# Designing a minibinder against a group 1 truncated hemoglobin

The target is a group 1 truncated hemoglobin from Pseudomonadota, a member of a family of compact heme proteins. The sequence used may represent just one domain.

Target sequence: MSNALKVLLACTLLAGGCAQSVQSPQSLYAELGGQAGIDRIVDGLLWEIAEDAEIRALFADTDIQRFRNKLAEQLCAVSDGPCVYTGDSMRETHRHLAVTSAQFNRLVDDLIRVMERERIATGAQNALLQRLAAMRGDIVAE

The starting design was a helical minibinder of 84 residues: SREERIEELRERIEELVEEAKEILEGAEGKVSKDAYNALQDKLDVYKLKANIKAEDPEVSEKILREGVEELKKMFAAAEAEAAA

Folding the sequences together gives this model.
Amino acid sequence: MSNALKVLLACTLLAGGCAQSVQSPQSLYAELGGQAGIDRIVDGLLWEIAEDAEIRALFADTDIQRFRNKLAEQLCAVSDGPCVYTGDSMRETHRHLAVTSAQFNRLVDDLIRVMERERIATGAQNALLQRLAAMRGDIVAE
Amino acid sequence: SREERIEELRERIEELVEEAKEILEGAEGKVSKDAYNALQDKLDVYKLKANIKAEDPEVSEKILREGVEELKKMFAAAEAEAAA
Repeated sequence: MSNALKVLLACTLLAGGCAQSVQSPQSLYAELGGQAGIDRIVDGLLWEIAEDAEIRALFADTDIQRFRNKLAEQLCAVSDGPCVYTGDSMRETHRHLAVTSAQFNRLVDDLIRVMERERIATGAQNALLQRLAAMRGDIVAE
Repeated sequence: SREERIEELRERIEELVEEAKEILEGAEGKVSKDAYNALQDKLDVYKLKANIKAEDPEVSEKILREGVEELKKMFAAAEAEAAA
């Protein structure tokens, strides 16, 4: 019955706005807590960066509020949220920062620490990290 | 008004940044090079954190005010150690 119901839900639900129980699994955006959850993740990440002596210097001349807003847009877009990324391309944005592989790895570790603190489900964390990993070549200086 | 309050906070934030710079300038030559670098690093941390909270000037001002107090304590400790 439950397996048959899952199949029927895929076909019939349909109806009901499709958003909640049927339309497919919740989007990654919803699993991150929507815009409010993404904002908490971004604010937390920036705070972790401020505490991280190995990468803090990358941001010494950065307009932090602009960066914050663009990063939130990026995470919303990457997680299939209702956002359009309006910043420079990832390649253009990182052309001036010269992020090393080691610095990228520290950023990832900091992000994981934030998502754990925000109680983001492990599956959602892994999905986000996998999508961000696909962008690594645009971020890390060669 | 709220706008006047926000402008007052922004002026206080600028004053706190200047006060922090004056602490570092006053410490130069009075503490070890390592202690001076630690003071500079701590100032950089508090400035970055305040900028992260710039859309909430009350929080940003509080961060810098606490940062200035911490710098004063670090300078006093570093100065005492240099004198010993």

The site was a mostly helical stretch of the target, from D43 to R68, where nonpolar side chains such as L46, W47, A50 and I64 sit among charged ones such as E51 and R56. The binder faced it mainly with its second helix. All structures and outcomes here come from a structural model, so they are plausible predictions that no experiment has checked. Each trial was built on the best design so far, called the template, and compared with it.

## Trial 1: E55K

The binder's E55, in a loop, only grazed the target's Q65. Changing it to lysine was predicted to be neutral, and the template stayed. The new positive charge lay near the target's R68, which should be unfavorable, but a flexible side chain at the rim can probably tolerate that.

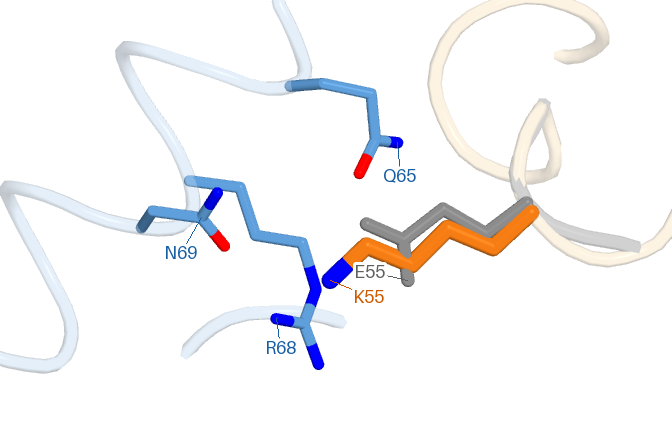
E55K near the target's Q65, R68 and N69, with the old side chain gray, the new one orange and target residues blue. Only one of the repeated predictions is pictured each time, with dashes for its possible hydrogen bonds; the discussion ignores those that don't recur across predictions.

## Trial 2: N51Q

N51, on the binder's second helix, rested against the target's I64 and made a backbone hydrogen bond with Q65. With glutamine, computed binding stayed about level, and the change was not kept. The longer amide made the same contacts, so it apparently added little in this setting.

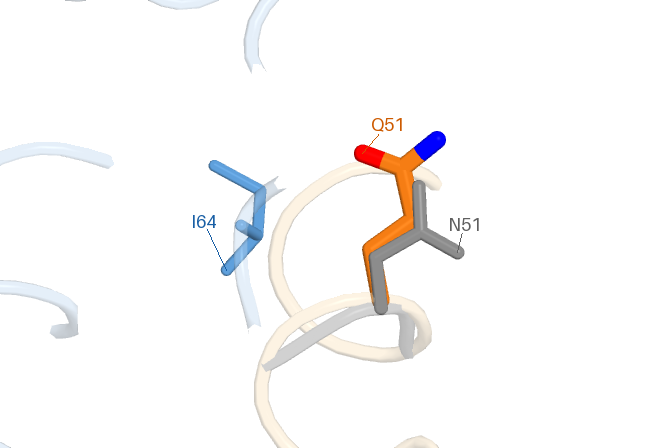
N51Q beside the target's I64.

## Trial 3: Q40K and D44V

Neither Q40 nor D44, both on the binder's second helix, had a lasting contact with the target. The pair of changes came out ahead in the prediction and became the template.

K40 still had no steady partner, whereas V44 packed against the target's R56 and A60. The binder's I52 lost a backbone hydrogen bond with Q65. Valine plausibly helped by covering alanine and the aliphatic stem of arginine, though neither change was tested alone.

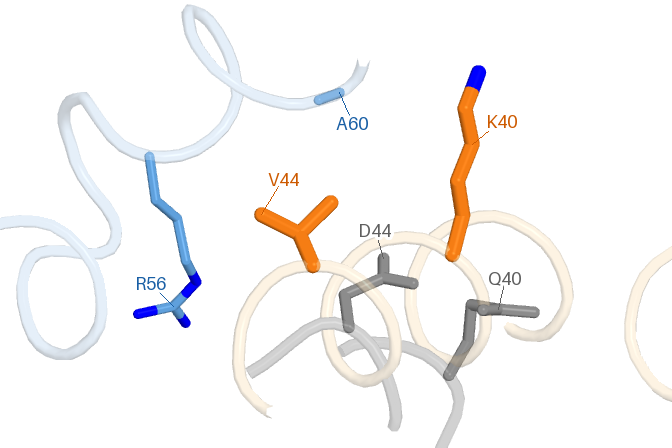
D44V and Q40K, shown with the target's R56 and A60.

## Trial 4: D41F

The binder's D41 lay against the target's R56 and formed a salt bridge with it. Phenylalanine here sent computed binding sharply down, and the template was retained. The model could no longer place the binder reliably. An aromatic ring can stack on arginine, but it probably could not make up for the lost charge pair.

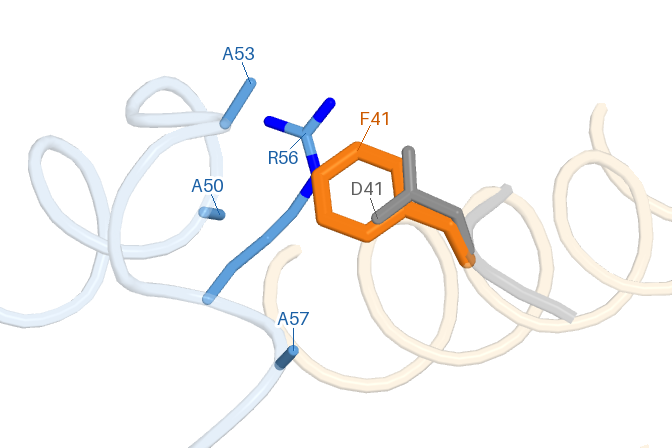
D41F laid onto the earlier design's pose, near the target's A50, A53, R56 and A57.

## Trial 5: L48A and G67A

L48, in the middle of the binder's contact face, touched the target's A50 and I64. G67, on the binder's third helix, had no regular target contact. The two alanines were predicted to impair binding severely and were dropped.

No dependable pose emerged. Shortening the leucine likely left a gap in the nonpolar center of the interface, although G67A could also have disturbed the binder's own packing.

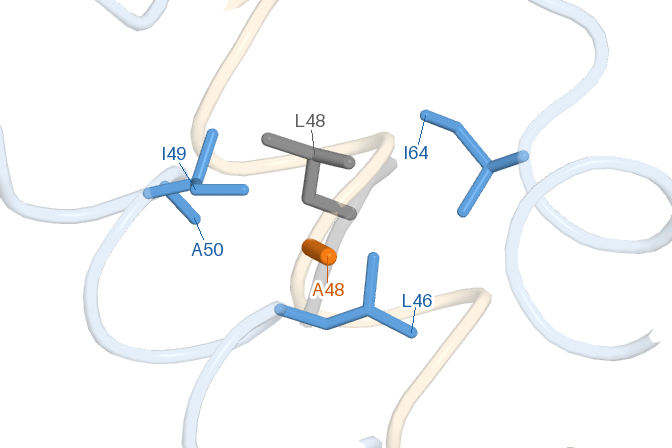
L48A among the target's L46, I49, A50 and I64.

## Trial 6: A54Q

The binder's loop residue A54 just brushed the target's Q65. Glutamine came out behind in the prediction, so alanine stayed. The variant's placement was uncertain, and so light an original contact does not explain the loss.

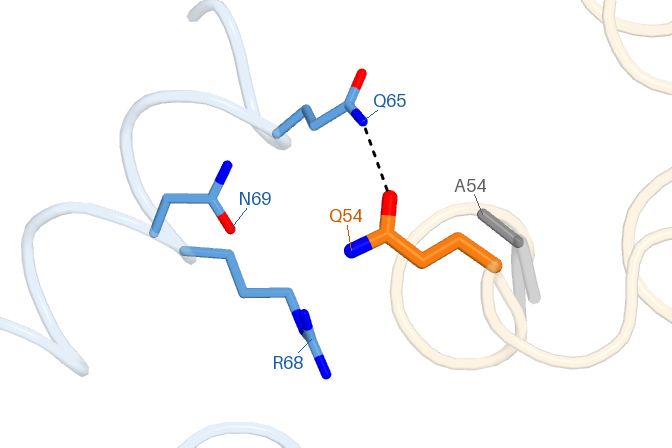
A54Q near the target's Q65, R68 and N69.

## Trial 7: V45R and I52F

On the binder's second helix, V45 leaned on the target's R56, while I52 met D43, L46 and W47. Together the changes were predicted to be strongly deleterious, and neither was kept.

The model found no convincing pose. Arginine would bring a positive charge up to the target's R56, and phenylalanine might crowd L46 and W47. Either or both could be responsible.

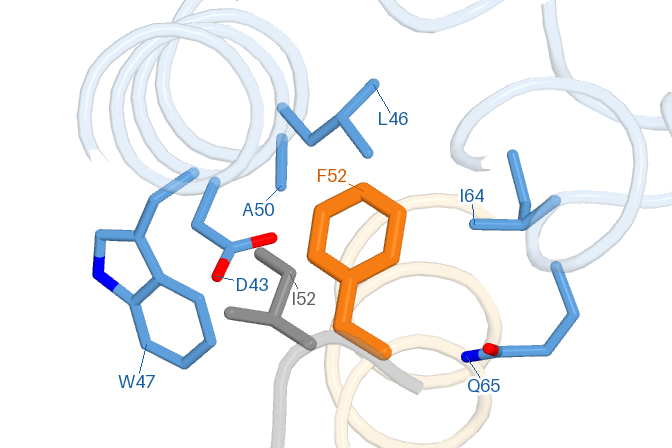
I52F with the target's D43, L46, W47, A50, I64 and Q65.

## Trial 8: K49G

The binder's K49 lay across the target's W47 and A50 and formed a salt bridge with E51. Computed binding went far down with glycine, leaving the template as it was.

The binder no longer had a well-defined position. Lysine seems to suit this spot because its hydrocarbon stem covers the tryptophan while its tip reaches the acid. Glycine offers neither feature and also tends to weaken helices.

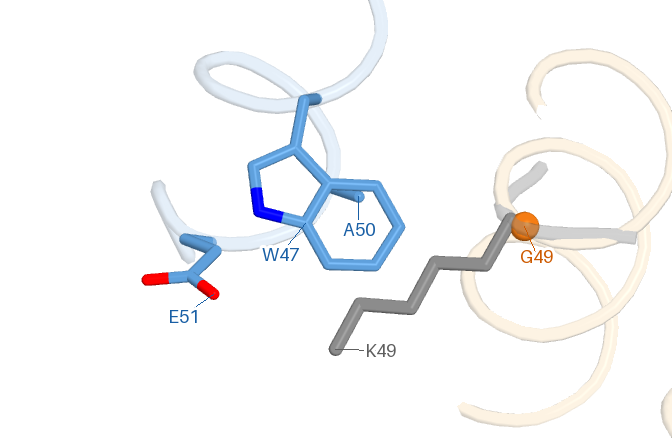
K49G opposite the target's W47, A50 and E51.

## Trial 9: L48R

This change replaced the binder's leucine that sat against the target's A50 and I64. Arginine fell far behind in the prediction and was discarded. No reliable pose was found, probably because a long, charged side chain is costly to bury in a nonpolar patch, particularly with the target's R56 nearby.

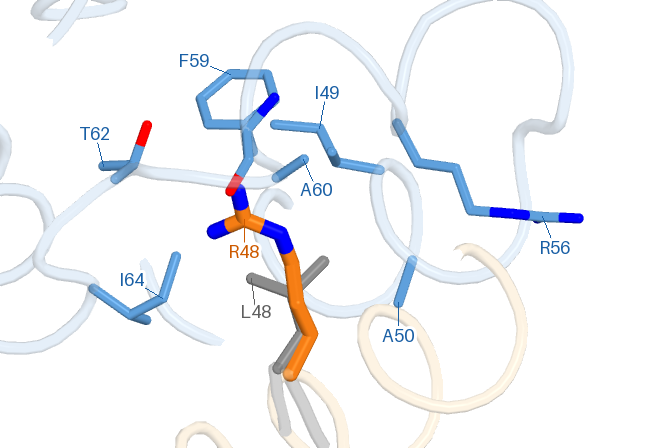
L48R laid onto the earlier design's pose, with target residues including I49, A50, R56, F59 and I64.

## Trial 10: N51Q

This change from trial 2 was now made on the template carrying K40 and V44, where the binder's N51 touched only the target's I64. It was predicted to improve binding and was carried forward.

Q51 kept the I64 contact and made a backbone hydrogen bond with Q65, while the binder's L48 gained contact with the target's F59. The extra reach may have mattered now that asparagine no longer made that bond. A change that is neutral in one background can be worth retesting in another.

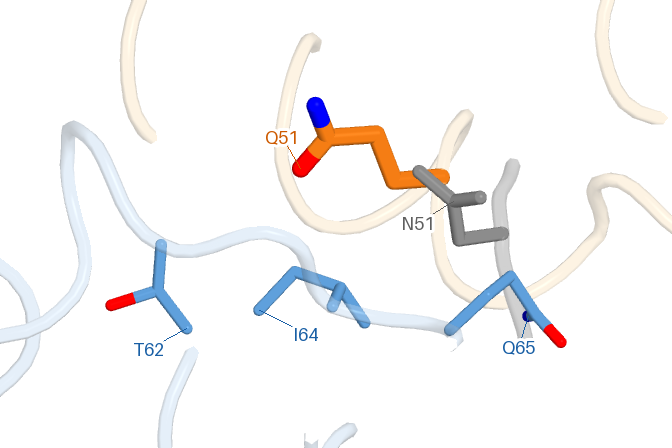
N51Q beside the target's T62, I64 and Q65.

## Trial 11: L48E

The binder's L48 now nestled against the target's A50, F59 and I64. Glutamate was predicted to be highly deleterious, and leucine remained. Again the model could not settle on a pose. With both charges faring badly here, the likely problem was burying a charge of either sign among nonpolar groups.

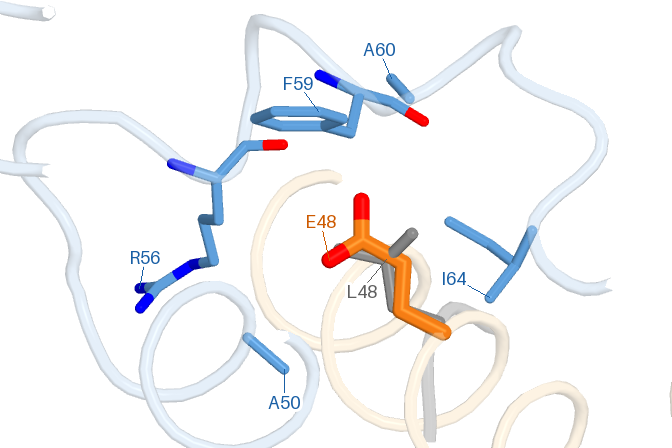
L48E with the target's A50, R56, F59, A60 and I64.

## Trial 12: Q51Y and K53N

The binder's Q51 contacted the target's I64 and Q65, and its K53 rested on W47. With both replaced, computed binding dropped steeply, and the template stood.

There was no trustworthy pose to inspect. Tyrosine may have been too bulky beside I64, and asparagine too short and polar to cover W47, but the trial cannot separate these effects.

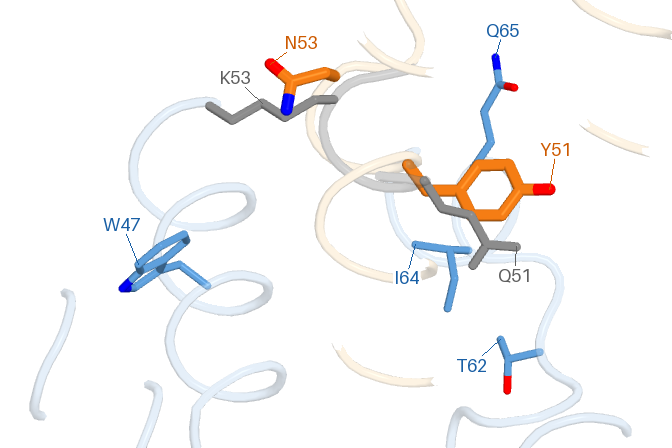
Q51Y and K53N with the target's W47, T62, I64 and Q65.

## Trial 13: L48M and Q51M

In the template, the binder's L48 touched the target's A50, F59 and I64, while Q51 packed on I64 and hydrogen bonded with Q65. The double methionine variant came out behind in the prediction and was set aside.

The binder adopted a different pose. M48 kept leucine's partners and added the target's L46 and I49, while M51 moved to A50 and R56, making a backbone hydrogen bond with the latter. The flexible side chains may have favored a poorer overall fit, so a longer list of neighbors was no guarantee of a gain.

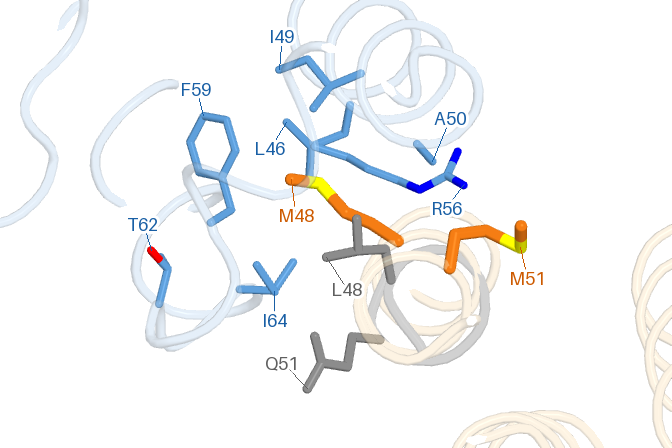
L48M and Q51M with target residues including L46, I49, A50, R56, F59 and I64.

## Trial 14: K53P

The binder's K53, at the end of the second helix, lay against the target's W47. Proline was predicted to impair binding greatly and was not adopted.

The pose shifted, and P53 met the target's D43 instead. The binder's V44 gained F59, and its K47 gained I64 and a hydrogen bond to the backbone of T62. However, L48 lost F59, and Q51 lost its bond with Q65. Proline probably both uncovered the tryptophan and distorted the end of the helix.

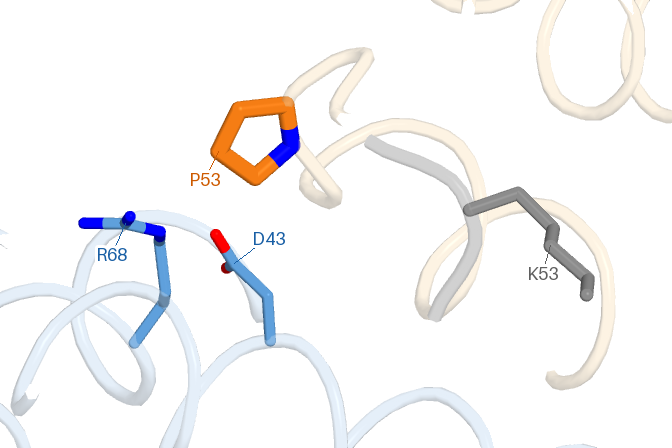
K53P with the target's D43 and R68, the old binder laid onto the new pose.

## Trial 15: V45L

The binder's V45 touched the target's R56. Computed binding went up with leucine, and this variant became the template.

L45 kept R56 and also reached the target's A50, which the binder's K49 no longer touched. The longer nonpolar side chain likely filled this space better, and leucine also favors helices more than valine does.

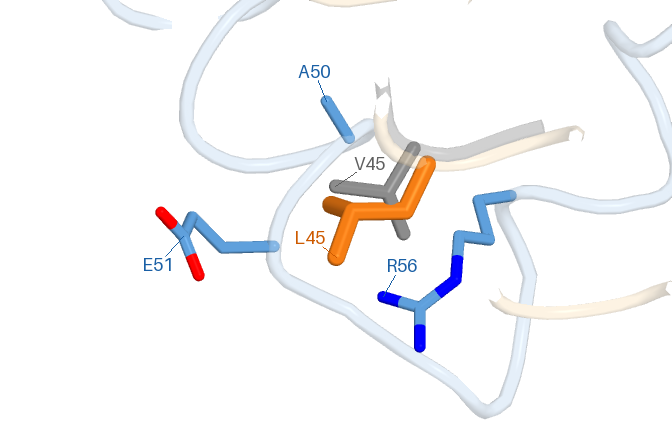
V45L near the target's A50, E51 and R56.

## Trial 16: I52A

The binder's I52 packed against the target's L46 and W47. Alanine was predicted to be strongly beneficial and was carried forward.

A52 still touched both residues. Along the same helix, V44 gained the target's F59, K47 gained I64, and L48 gained I49. Meanwhile, Q51 lost its hydrogen bond with Q65, and A54 lost contact with that residue. Isoleucine had probably been propping the surfaces apart, and a smaller side chain let the helix settle closer.

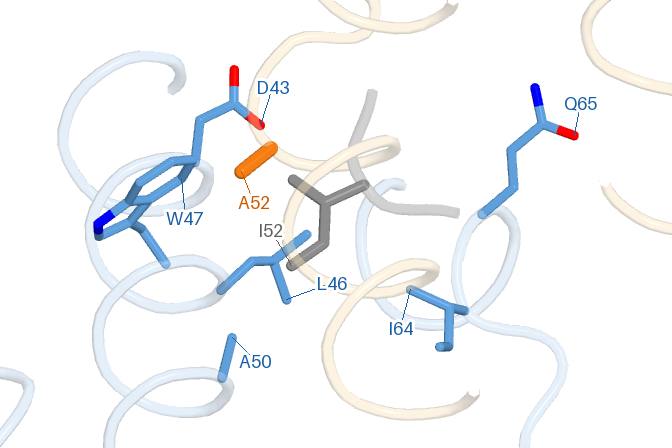
I52A with the target's D43, L46, W47, A50, I64 and Q65.

## Trial 17: L48I and A52W

The binder's L48 was now surrounded by the target's I49, A50, F59 and I64, and A52 sat against L46 and W47. This pair came out far behind in the prediction and was rejected.

The model gave no credible pose. Tryptophan likely overfilled a spot that had favored alanine, though isoleucine's branching near the backbone may also have spoiled the fit at 48.

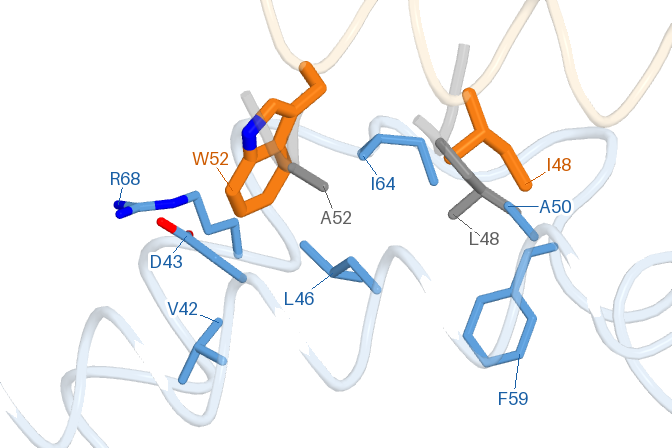
L48I and A52W with target residues including D43, L46, A50, F59 and I64.

## The resulting design

The best design was the one from trial 16, carrying Q40K, D44V, V45L, N51Q and I52A. Its computed binding was far above that of the starting design, and its interface was modelled with confidence.

Final sequence: SREERIEELRERIEELVEEAKEILEGAEGKVSKDAYNALKDKLVLYKLKAQAKAEDPEVSEKILREGVEELKKMFAAAEAEAAA

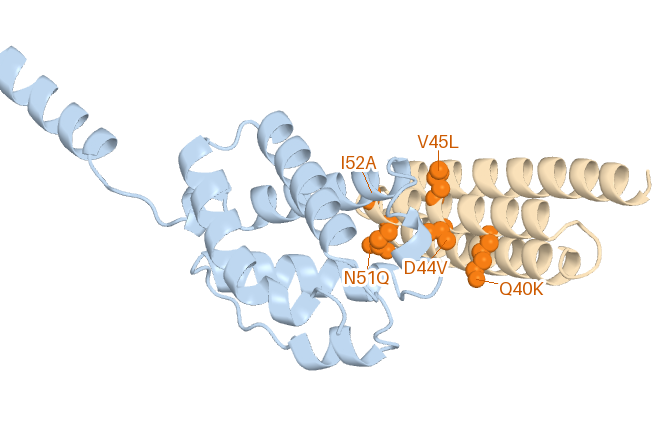
The final complex, with the target pale blue, the binder pale orange and side chains that differ from the start as orange spheres.

## What this target wants from a binder

The predictions favor a single helix lying close against the site, with a nonpolar center. Leucine at binder position 48 fills the patch formed by the target's I49, A50, F59 and I64. Valine at 44 and leucine at 45 extend that surface over R56, A60 and A50. Position 52, facing L46 and W47, does best with a small side chain such as alanine.

Around this center, the predictions favor aspartate at binder position 41 to pair with the target's R56, and lysine at 49 to cover W47 and pair with E51. Lysine at 53 also rests on W47, and lysine at 47 on I64. Glutamine at 51 finally packs against L46, I64, Q65 and R68, and appears not to need its earlier hydrogen bond.

The predictions argue against a charge at 48, the loss of either salt bridge, proline at 53 and glutamine at 54. Aromatics at 51 or 52, arginine at 45, and alanine, methionine or isoleucine at 48 also look risky, although each was tested only alongside another change.